Q: The target is a bacterial zinc-binding protein: MDKKIKVIPCSGIGKVFGLLARESVLKTVLELCPEKSETICLAYIVSGDEAVNEKIAKTRCITVDGCPKMCASKNVALAGGIVIEEIKVLDTVKEHKGKNFGSATHLDADGEVVVNEIAEKIAIIINEIN

The starting binder is a nanobody, numbered sequentially along its chain: QVQLVESGGALVQPGGSLRLSCAASGFDFERTYSRWYRQAPGKEREWVAGISSRDGYTKYEDSVKGRFTISRDDARNTVYLQMNSLKPEDTAVYYCAKVEVERGGMLTIYWGQGTQVTVSS

Co-folded model of the target and the binder:
């Protein structure tokens, strides 16, 4: 079983919440937990790429979804990943009422705060299980 | 075409200091993550330190915290590792790496060729 936890964001469907998901995962895997985690592009998982799905199968995964459809969680589970935690961007966004966070392509300062909060939450989970 | 060149490795006595440099060419640091790794004889390559170009966030492996400092000079496209209070267990080949976030969220990793640090009496 792969030691590194896979942290998988939704593909970001042109909405700021998708960007929040992606940027939170990037901060986690590139800054907060670079030795214990990695990410894989959800588009490759969805497309059925065999090499990518072999990397996902039977591995511990944390998913980060920007909308209630939970596309990252569902597709990772379908590829055989073990989803140990499902992170919903909207749960954190609720705590920041009245903010816009930026756009689908650029986060403002309020968006960066949300990214930091989500990334820290994921980092706590990763450090607890390793 | 990205190239990473490490320099500054040397033989030093325990307690000494070194400053490693990683000069990047063929790309800028606008959206990248720079990291230092090391590989001691007979061991796997391990992550040592990282710095984000986005917000300047730094992180260190526990055994080097307080002794090593990663920094960057965007004007020179160079990342540094200041190593103080060196110990024999810090002996390793030190590699810099640059993680570039491409369009669509894909990650590309570039590696330098390494620079030898030896800490010995």
């Amino acid at each position: 079983m792969d030691k590194k936890i896979k942290v998988i964001p939704c593909s970001g469907i042109g909405k700021v919440f998708g960007l929040l998901a992606r940027e939170s995962v990037l901060k986690t895997v590139l800054e907060l937990c670079p030795e214990k985690s990695e990410t894989i592009c959800l588009a490759y998982i969805v497309s059925g790429d065999e090499a990518v799905n072999e990397k996902i199968a039977k591995t511990r995964c944390i998913t980060v979804d920007g909308c209630p459809k939970m596309c990252a969680s569902k597709n990772v589970a379908l590829a055989g990943g073990i989803v140990i935690e499902e992170i919903k961007v909207l749960d954190t966004v609720k705590e920041h009422k009245g903010k816009n966070f930026g756009s689908a392509t650029h986060l403002d300062a309020d968006g960066e705060v949300v990214v930091n909060e989500i990334a820290e939450k994921i980092a706590i989970i990763i450090n607890e299980i390793n | 075409q990205v190239q990473l060149v490490e320099s500054g490795g040397a033989l030093v006595q325990p307690g000494g200091s070194l400053r490693l440099s990683c000069a990047a060419s063929g790309f800028d640091f606008e959206r990248t993550y720079s990291r230092w790794y090391r590989q001691a004889p007979g061991k796997e390559r391990e992550w040592v330190a990282g710095i984000s170009s986005r917000d300047g966030y730094t992180k260190y492996e526990d055994s080097v915290k307080g002794r090593f400092t990663i920094s960057r000079d965007d004007a020179r496209n160079t990342v540094y590792l200041q190593m103080n209070s060196l110990k024999p267990e810090d002996t390793a080949v030190y590699y810099c790496a640059k993680v570039e976030v491409e369009r669509g969220g894909m990650l590309t990793i570039y590696w330098g060729q390494g620079t030898q640090v030896t800490v010995s009496s």

A: Every structure and binding effect here is computed rather than measured.

Q: The first mutant has tyrosine in place of the binder's Gly105, a CDR3 residue that only grazes target Arg22. What would you expect that to do to binding strength, if anything?

A: Probably strengthen it, so this becomes the running best. Tyr105 lies against target Arg22, Glu23 and Leu26 and hydrogen-bonds to Glu23. The ring likely covers helix surface that glycine leaves bare.

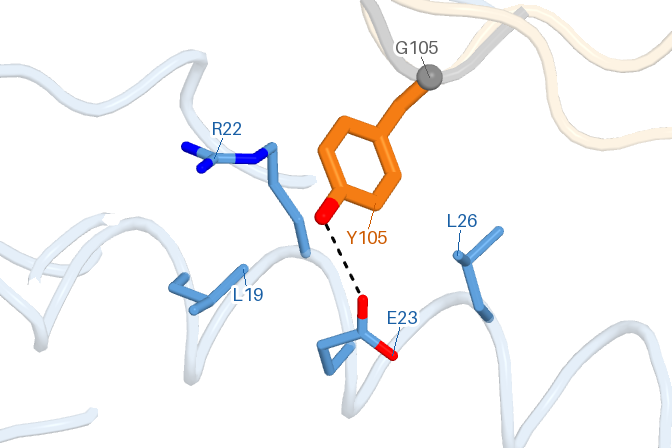
Tyrosine in place of Gly105, with the old residue gray, the new one orange, and target Leu19, Arg22, Glu23 and Leu26 blue. These views use one predicted model apiece and draw its polar contacts as dashes; the discussion ignores those that don't recur across predictions.

Q: Suppose serines replace binder Arg31 and Lys59. Arg31 forms a salt bridge with target Glu23; Lys59 forms one with target Glu35, touches Leu32 and Pro34, and hydrogen-bonds to the Leu32 backbone. Would this be a poorer binder?

A: Yes, a far poorer one is predicted, with no reliable pose. Serine is short and uncharged, so losing the links to the glutamates is a plausible cause, though neither swap can be singled out.

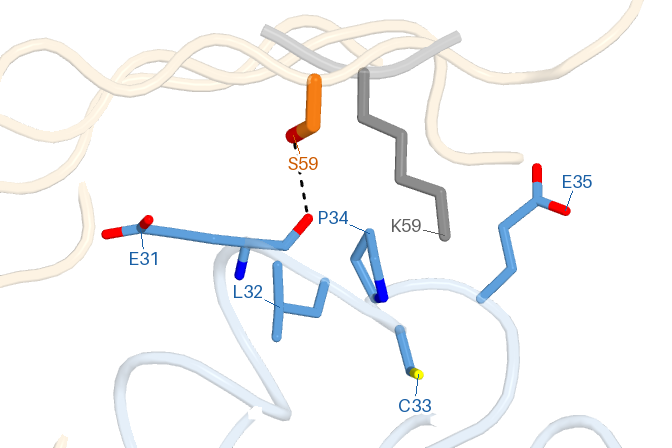
Serine in place of Lys59, with target Glu31, Leu32, Cys33, Pro34 and Glu35.

Q: Binder Tyr33 rests on target Leu30 and Glu31, while binder Gly104 brushes target Cys41. How should a mutant with phenylalanine at 33 and isoleucine at 104 rank against the running best?

A: Below it in predicted binding. Phe33 keeps the same neighbours, and Ile104 finds no lasting contact. Either the missing hydroxyl or the loss of glycine's flexibility could be responsible.

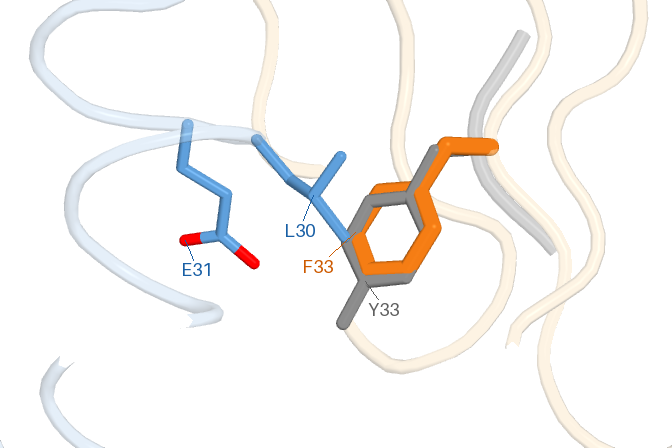
Phenylalanine in place of Tyr33, with target Leu30 and Glu31.

Q: How does tryptophan in place of binder Leu107, which meets target Thr39 from CDR3, affect recognition of the target?

A: Predicted recognition suffers badly, and the binder cannot be placed with confidence. The double ring may be too large for the space leucine occupies.

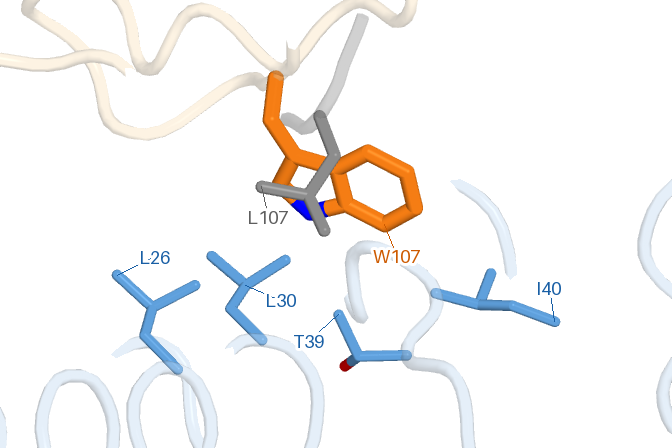
Tryptophan in place of Leu107, laid onto the earlier design's pose, with target Leu26, Leu30, Thr39 and Ile40.

Q: Take phenylalanine in place of binder Tyr33 alone, in CDR1 against target Leu30 and Glu31. What would you expect for binding strength?

A: It probably weakens. The ring still meets both residues, so the contacts don't explain the drop. Since only the hydroxyl is removed, that group seems to matter, perhaps by suiting the polar surroundings of target Glu31.

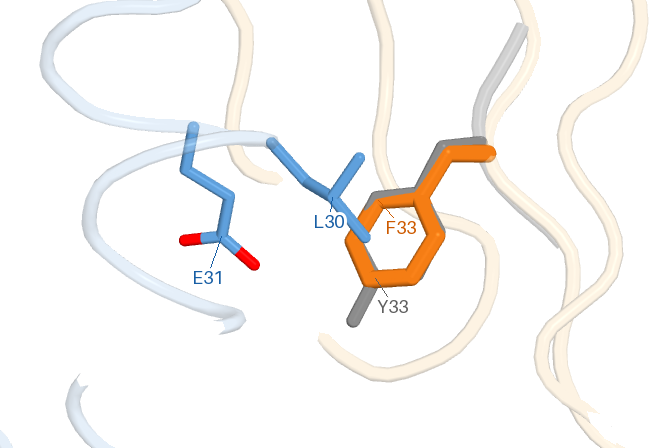
Phenylalanine in place of Tyr33, beside target Leu30 and Glu31.

Q: Suppose the binder's CDR2 has alanine in place of Tyr57, which lies on target Glu31 and Leu32, and aspartate in place of Lys59, the partner of target Leu32, Pro34 and Glu35. Would binding be poorer?

A: Yes, far poorer by prediction, and no dependable pose emerges. Alanine gives up the ring's surface, and aspartate may repel target Glu35, but their shares cannot be separated.

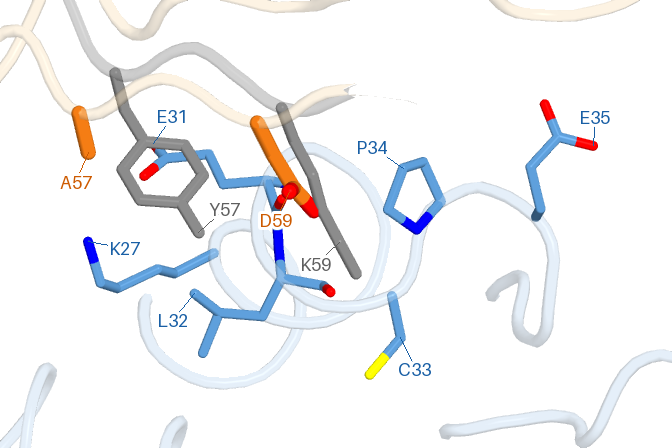
Aspartate in place of Lys59 and alanine in place of Tyr57, with target Lys27, Glu31, Leu32, Cys33, Pro34 and Glu35.

Q: Isoleucines replace binder Arg31, which pairs with target Glu23, and binder Tyr105, which covers target Arg22, Glu23 and Leu26. Where does this mutant rank?

A: Below the running best, as modelled. Ile31 has no stable contact, while Ile105 touches target Pro9, Leu26, Thr39 and Cys41. That new packing apparently cannot make up for losing both polar links to target Glu23.

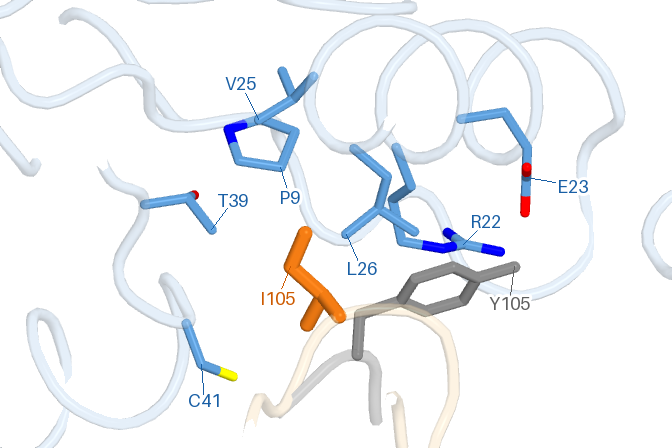
Isoleucine in place of Tyr105, with target Pro9, Arg22, Glu23, Val25, Leu26, Thr39 and Cys41.

Q: Binder Arg35 hydrogen-bonds to the backbone of target Val29, and binder Leu107 touches target Thr39. What happens to recognition with tryptophan at 35 and phenylalanine at 107?

A: Predicted recognition is essentially the same, and neither swap is kept. Trp35 touches target Leu30 and Pro34 and hydrogen-bonds to the Leu30 backbone, while Phe107 holds no contact. Binder Arg103 and Gly104 gain backbone hydrogen bonds to target Arg22 and Glu23 respectively, but binder Tyr105 loses its bond to target Glu23 and its contact with Leu26. Gains and losses may cancel.

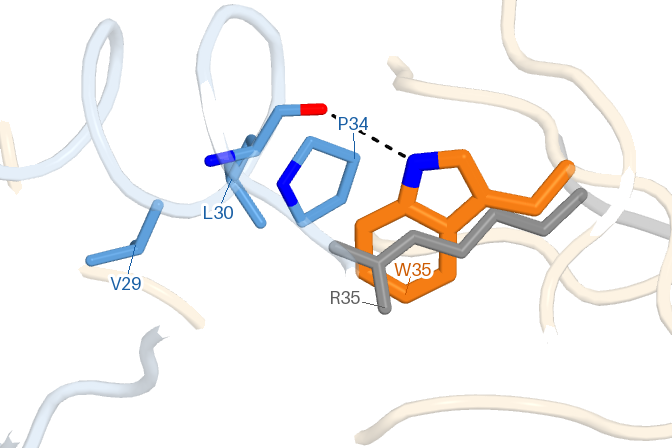
Tryptophan in place of Arg35, with target Val29, Leu30 and Pro34.

Q: Binder Phe29, in CDR1, has no lasting contact with the target. What would serine there do to binding, if anything?

A: Probably strengthen it, and Ser29 joins Tyr105 in the running best. Serine makes no lasting contact either, so any explanation is indirect, perhaps a change in how the loop sits.

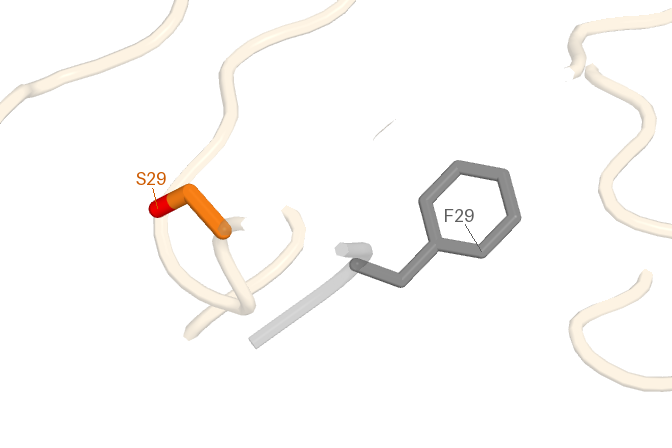
Serine in place of Phe29, with the old binder laid onto the new pose and no target residue near enough to draw.

Q: Suppose glutamate replaces binder Arg31, the partner of target Glu23, and proline replaces binder Tyr33, which rests on target Leu30 and Glu31. Would this be a poorer binder?

A: Yes, it is predicted to be poorer. The pose changes, and neither new residue keeps hold of the target. Glutamate could repel target Glu23, while proline removes the aromatic ring and may distort the backbone.

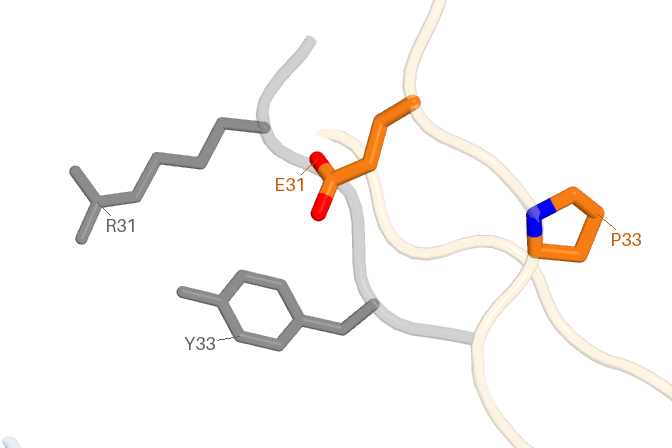
Proline in place of Tyr33 and glutamate in place of Arg31, with the old binder laid onto the new pose and no target residue near enough to draw.

Q: Binder Tyr33 touches target Leu30 and Glu31, and binder Tyr57 touches target Glu31 and Leu32. How does a mutant with tryptophan at 33 and histidine at 57 rank?

A: Far below the running best in the predictions, without a trustworthy pose. Tryptophan may crowd the helix, and histidine offers less hydrophobic surface; either or both could matter.

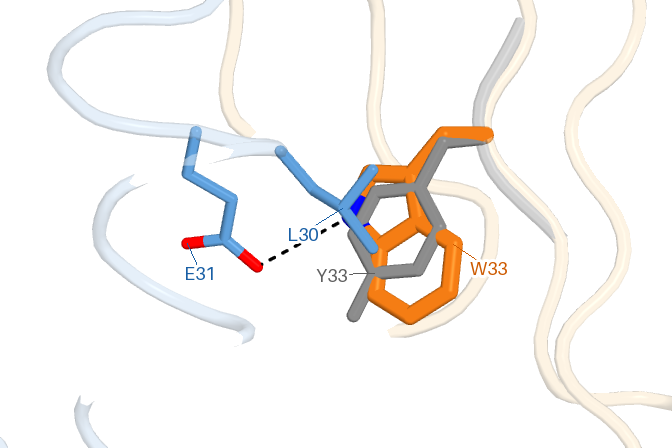
Tryptophan in place of Tyr33, with target Leu30 and Glu31.

Q: How does leucine in place of binder Tyr33, over the same target Leu30 and Glu31, affect recognition?

A: Computed recognition suffers greatly, and no convincing pose remains. Leucine costs more than phenylalanine does, which suggests that the flat ring matters as well as the hydroxyl. Hydrophobicity alone seems insufficient.

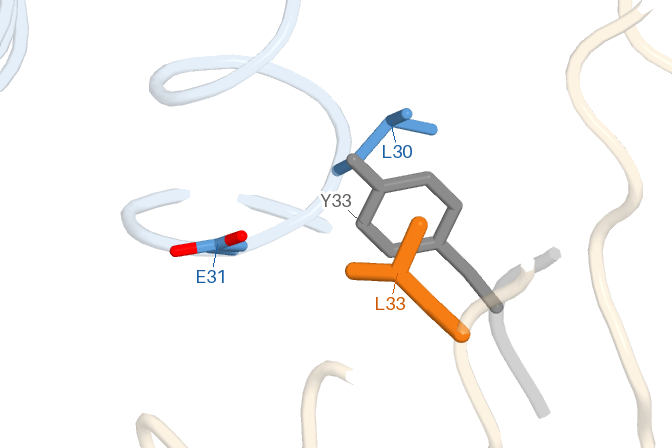
Leucine in place of Tyr33, with target Leu30 and Glu31.

Q: Binder Asp55 sits near the like charge of target Glu31, and binder Met106 leans on target Tyr44. What would you expect from asparagine at 55 and glycine at 106?

A: Probably weaker binding. Asn55 hydrogen-bonds to target Glu31, which looks helpful, but Gly106 loses the contact with target Tyr44. Lost packing or a looser CDR3 may outweigh the new bond, though the swaps are not separated here.

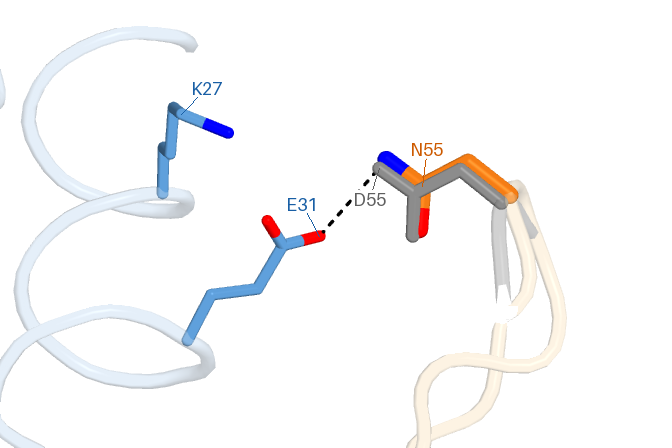
Asparagine in place of Asp55, with target Lys27 and Glu31.

Q: Suppose the binder has asparagine in place of Ser53 and isoleucine in place of Thr58, two CDR2 residues without stable target contacts. Would it bind more poorly?

A: No, it is predicted to bind better, and both swaps enter the running best. Neither new residue engages the target, but binder Asp55 gains a salt bridge with target Lys27, and binder Leu107 gains contact with target Leu26. The pair may subtly adjust how the binder sits.

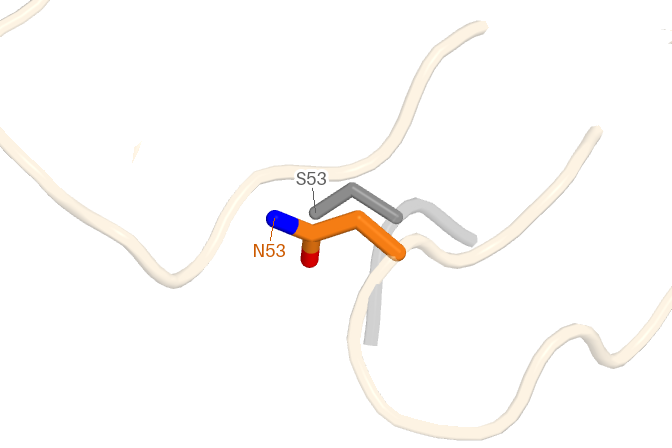
Asparagine in place of Ser53, with no target residue near enough to draw.

Q: Binder Ser52, in CDR2, touches and hydrogen-bonds to target Glu31. Where does asparagine in its place rank?

A: Below the running best in modelled binding. Asn52 still hydrogen-bonds to target Glu31 but no longer nestles against it. Binder Asp55 loses its bridge to target Lys27, and binder Tyr57 loses target Leu32. The larger side chain likely nudges the loop out of position.

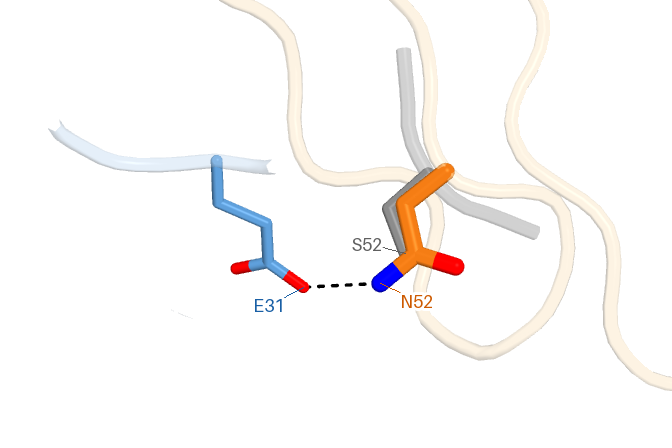
Asparagine in place of Ser52, with target Glu31.

Q: What does isoleucine in place of binder Met106, the CDR3 neighbour of target Tyr44, do to recognition?

A: It looks essentially unchanged in the prediction, so methionine stays. Ile106 only skims target Tyr44, suggesting that close packing there is not essential.

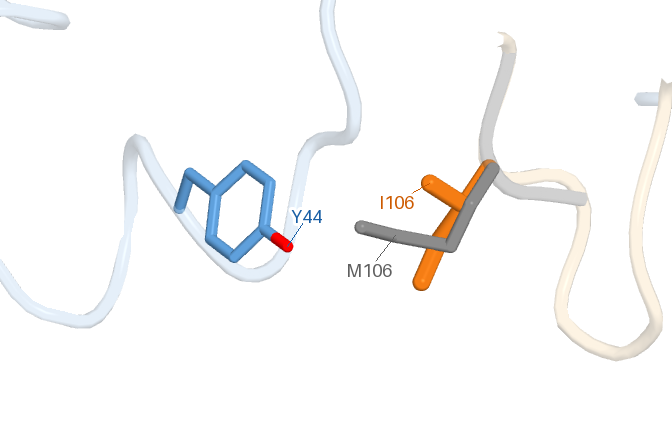
Isoleucine in place of Met106, with target Tyr44.

Q: Binder Val99, in CDR3, sits against target Leu30. What would isoleucine there do to binding strength?

A: Probably nothing, and valine stays. Ile99 keeps that contact, and binder Arg35 gains one with target Pro34. There seems to be room for the extra carbon but little reward.

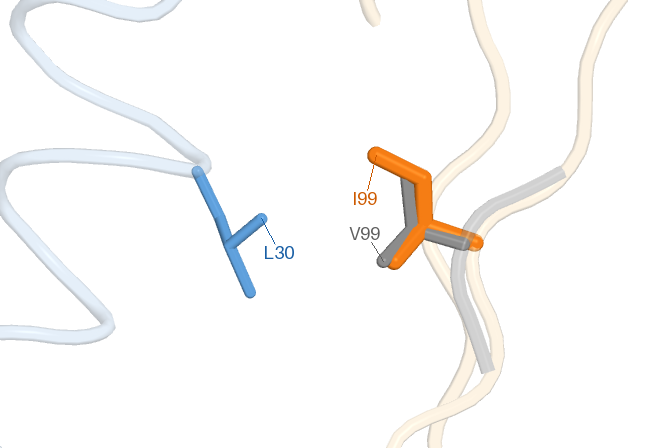
Isoleucine in place of Val99, with target Leu30.

Q: Suppose aspartate replaces binder Glu30, which has no stable target contact, and asparagine replaces binder Asp55, now paired with target Lys27 and still near Glu31. Would this be a poorer binder?

A: No, it is expected to be about as good, and neither swap is kept. Asp30 makes no lasting contact. Asn55 gives up the salt bridge but sheds the like charge and hydrogen-bonds to target Glu31, plausibly an even trade. This hints that glycine at 106 drives the earlier drop, although the backgrounds differ.

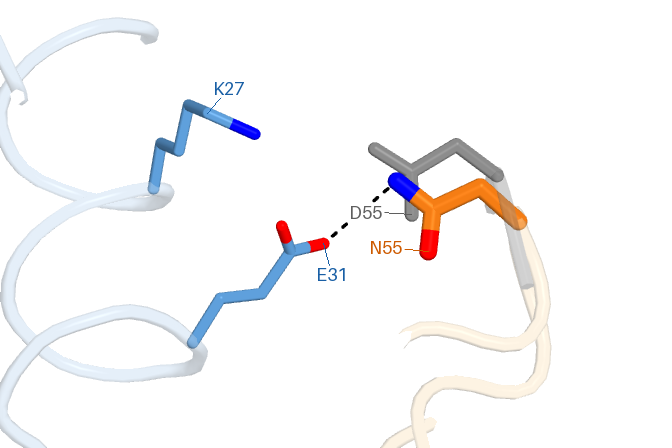
Asparagine in place of Asp55, beside target Lys27 and Glu31.

Q: Which design comes out best overall?

A: The one carrying Ser29, Asn53, Ile58 and Tyr105: QVQLVESGGALVQPGGSLRLSCAASGFDSERTYSRWYRQAPGKEREWVAGISNRDGYIKYEDSVKGRFTISRDDARNTVYLQMNSLKPEDTAVYYCAKVEVERGYMLTIYWGQGTQVTVSS

It is predicted to bind far better than the starting design, with moderate confidence in the modelled interface.

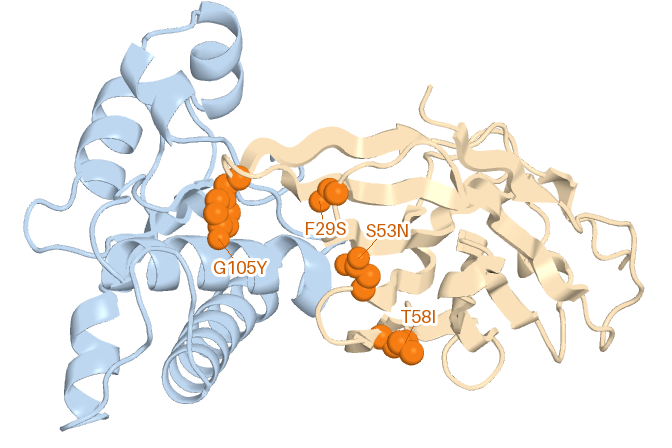
The whole final complex, with the target pale blue, the binder pale orange, and side chains that differ from the start as orange spheres.

Q: What does this target want from a binder?

A: The predictions favor tyrosines along the target helix from Arg22 to Leu32, and positive charges facing its glutamates. On the binder, Tyr105 improves on glycine, and Tyr33 outperforms both phenylalanine and leucine. Tyr57, Arg31 facing target Glu23, and Lys59 facing target Glu35 also look worth keeping, though that evidence comes from paired swaps. Binder Arg54 bridges to target Glu23 and Glu112, and binder Trp47 covers target Pro34 and Glu35, but neither is varied.

The predictions also favor a small hydrogen-bonding serine at binder position 52 and, outside the direct contacts, Ser29 and the Asn53 and Ile58 pair. Isoleucine is tolerated at 99 or 106. They disfavor tryptophan at 107, asparagine at 52, possibly glycine at 106, and mutants that strip away the tyrosine rings or the positive partners of target Glu23 and Glu35.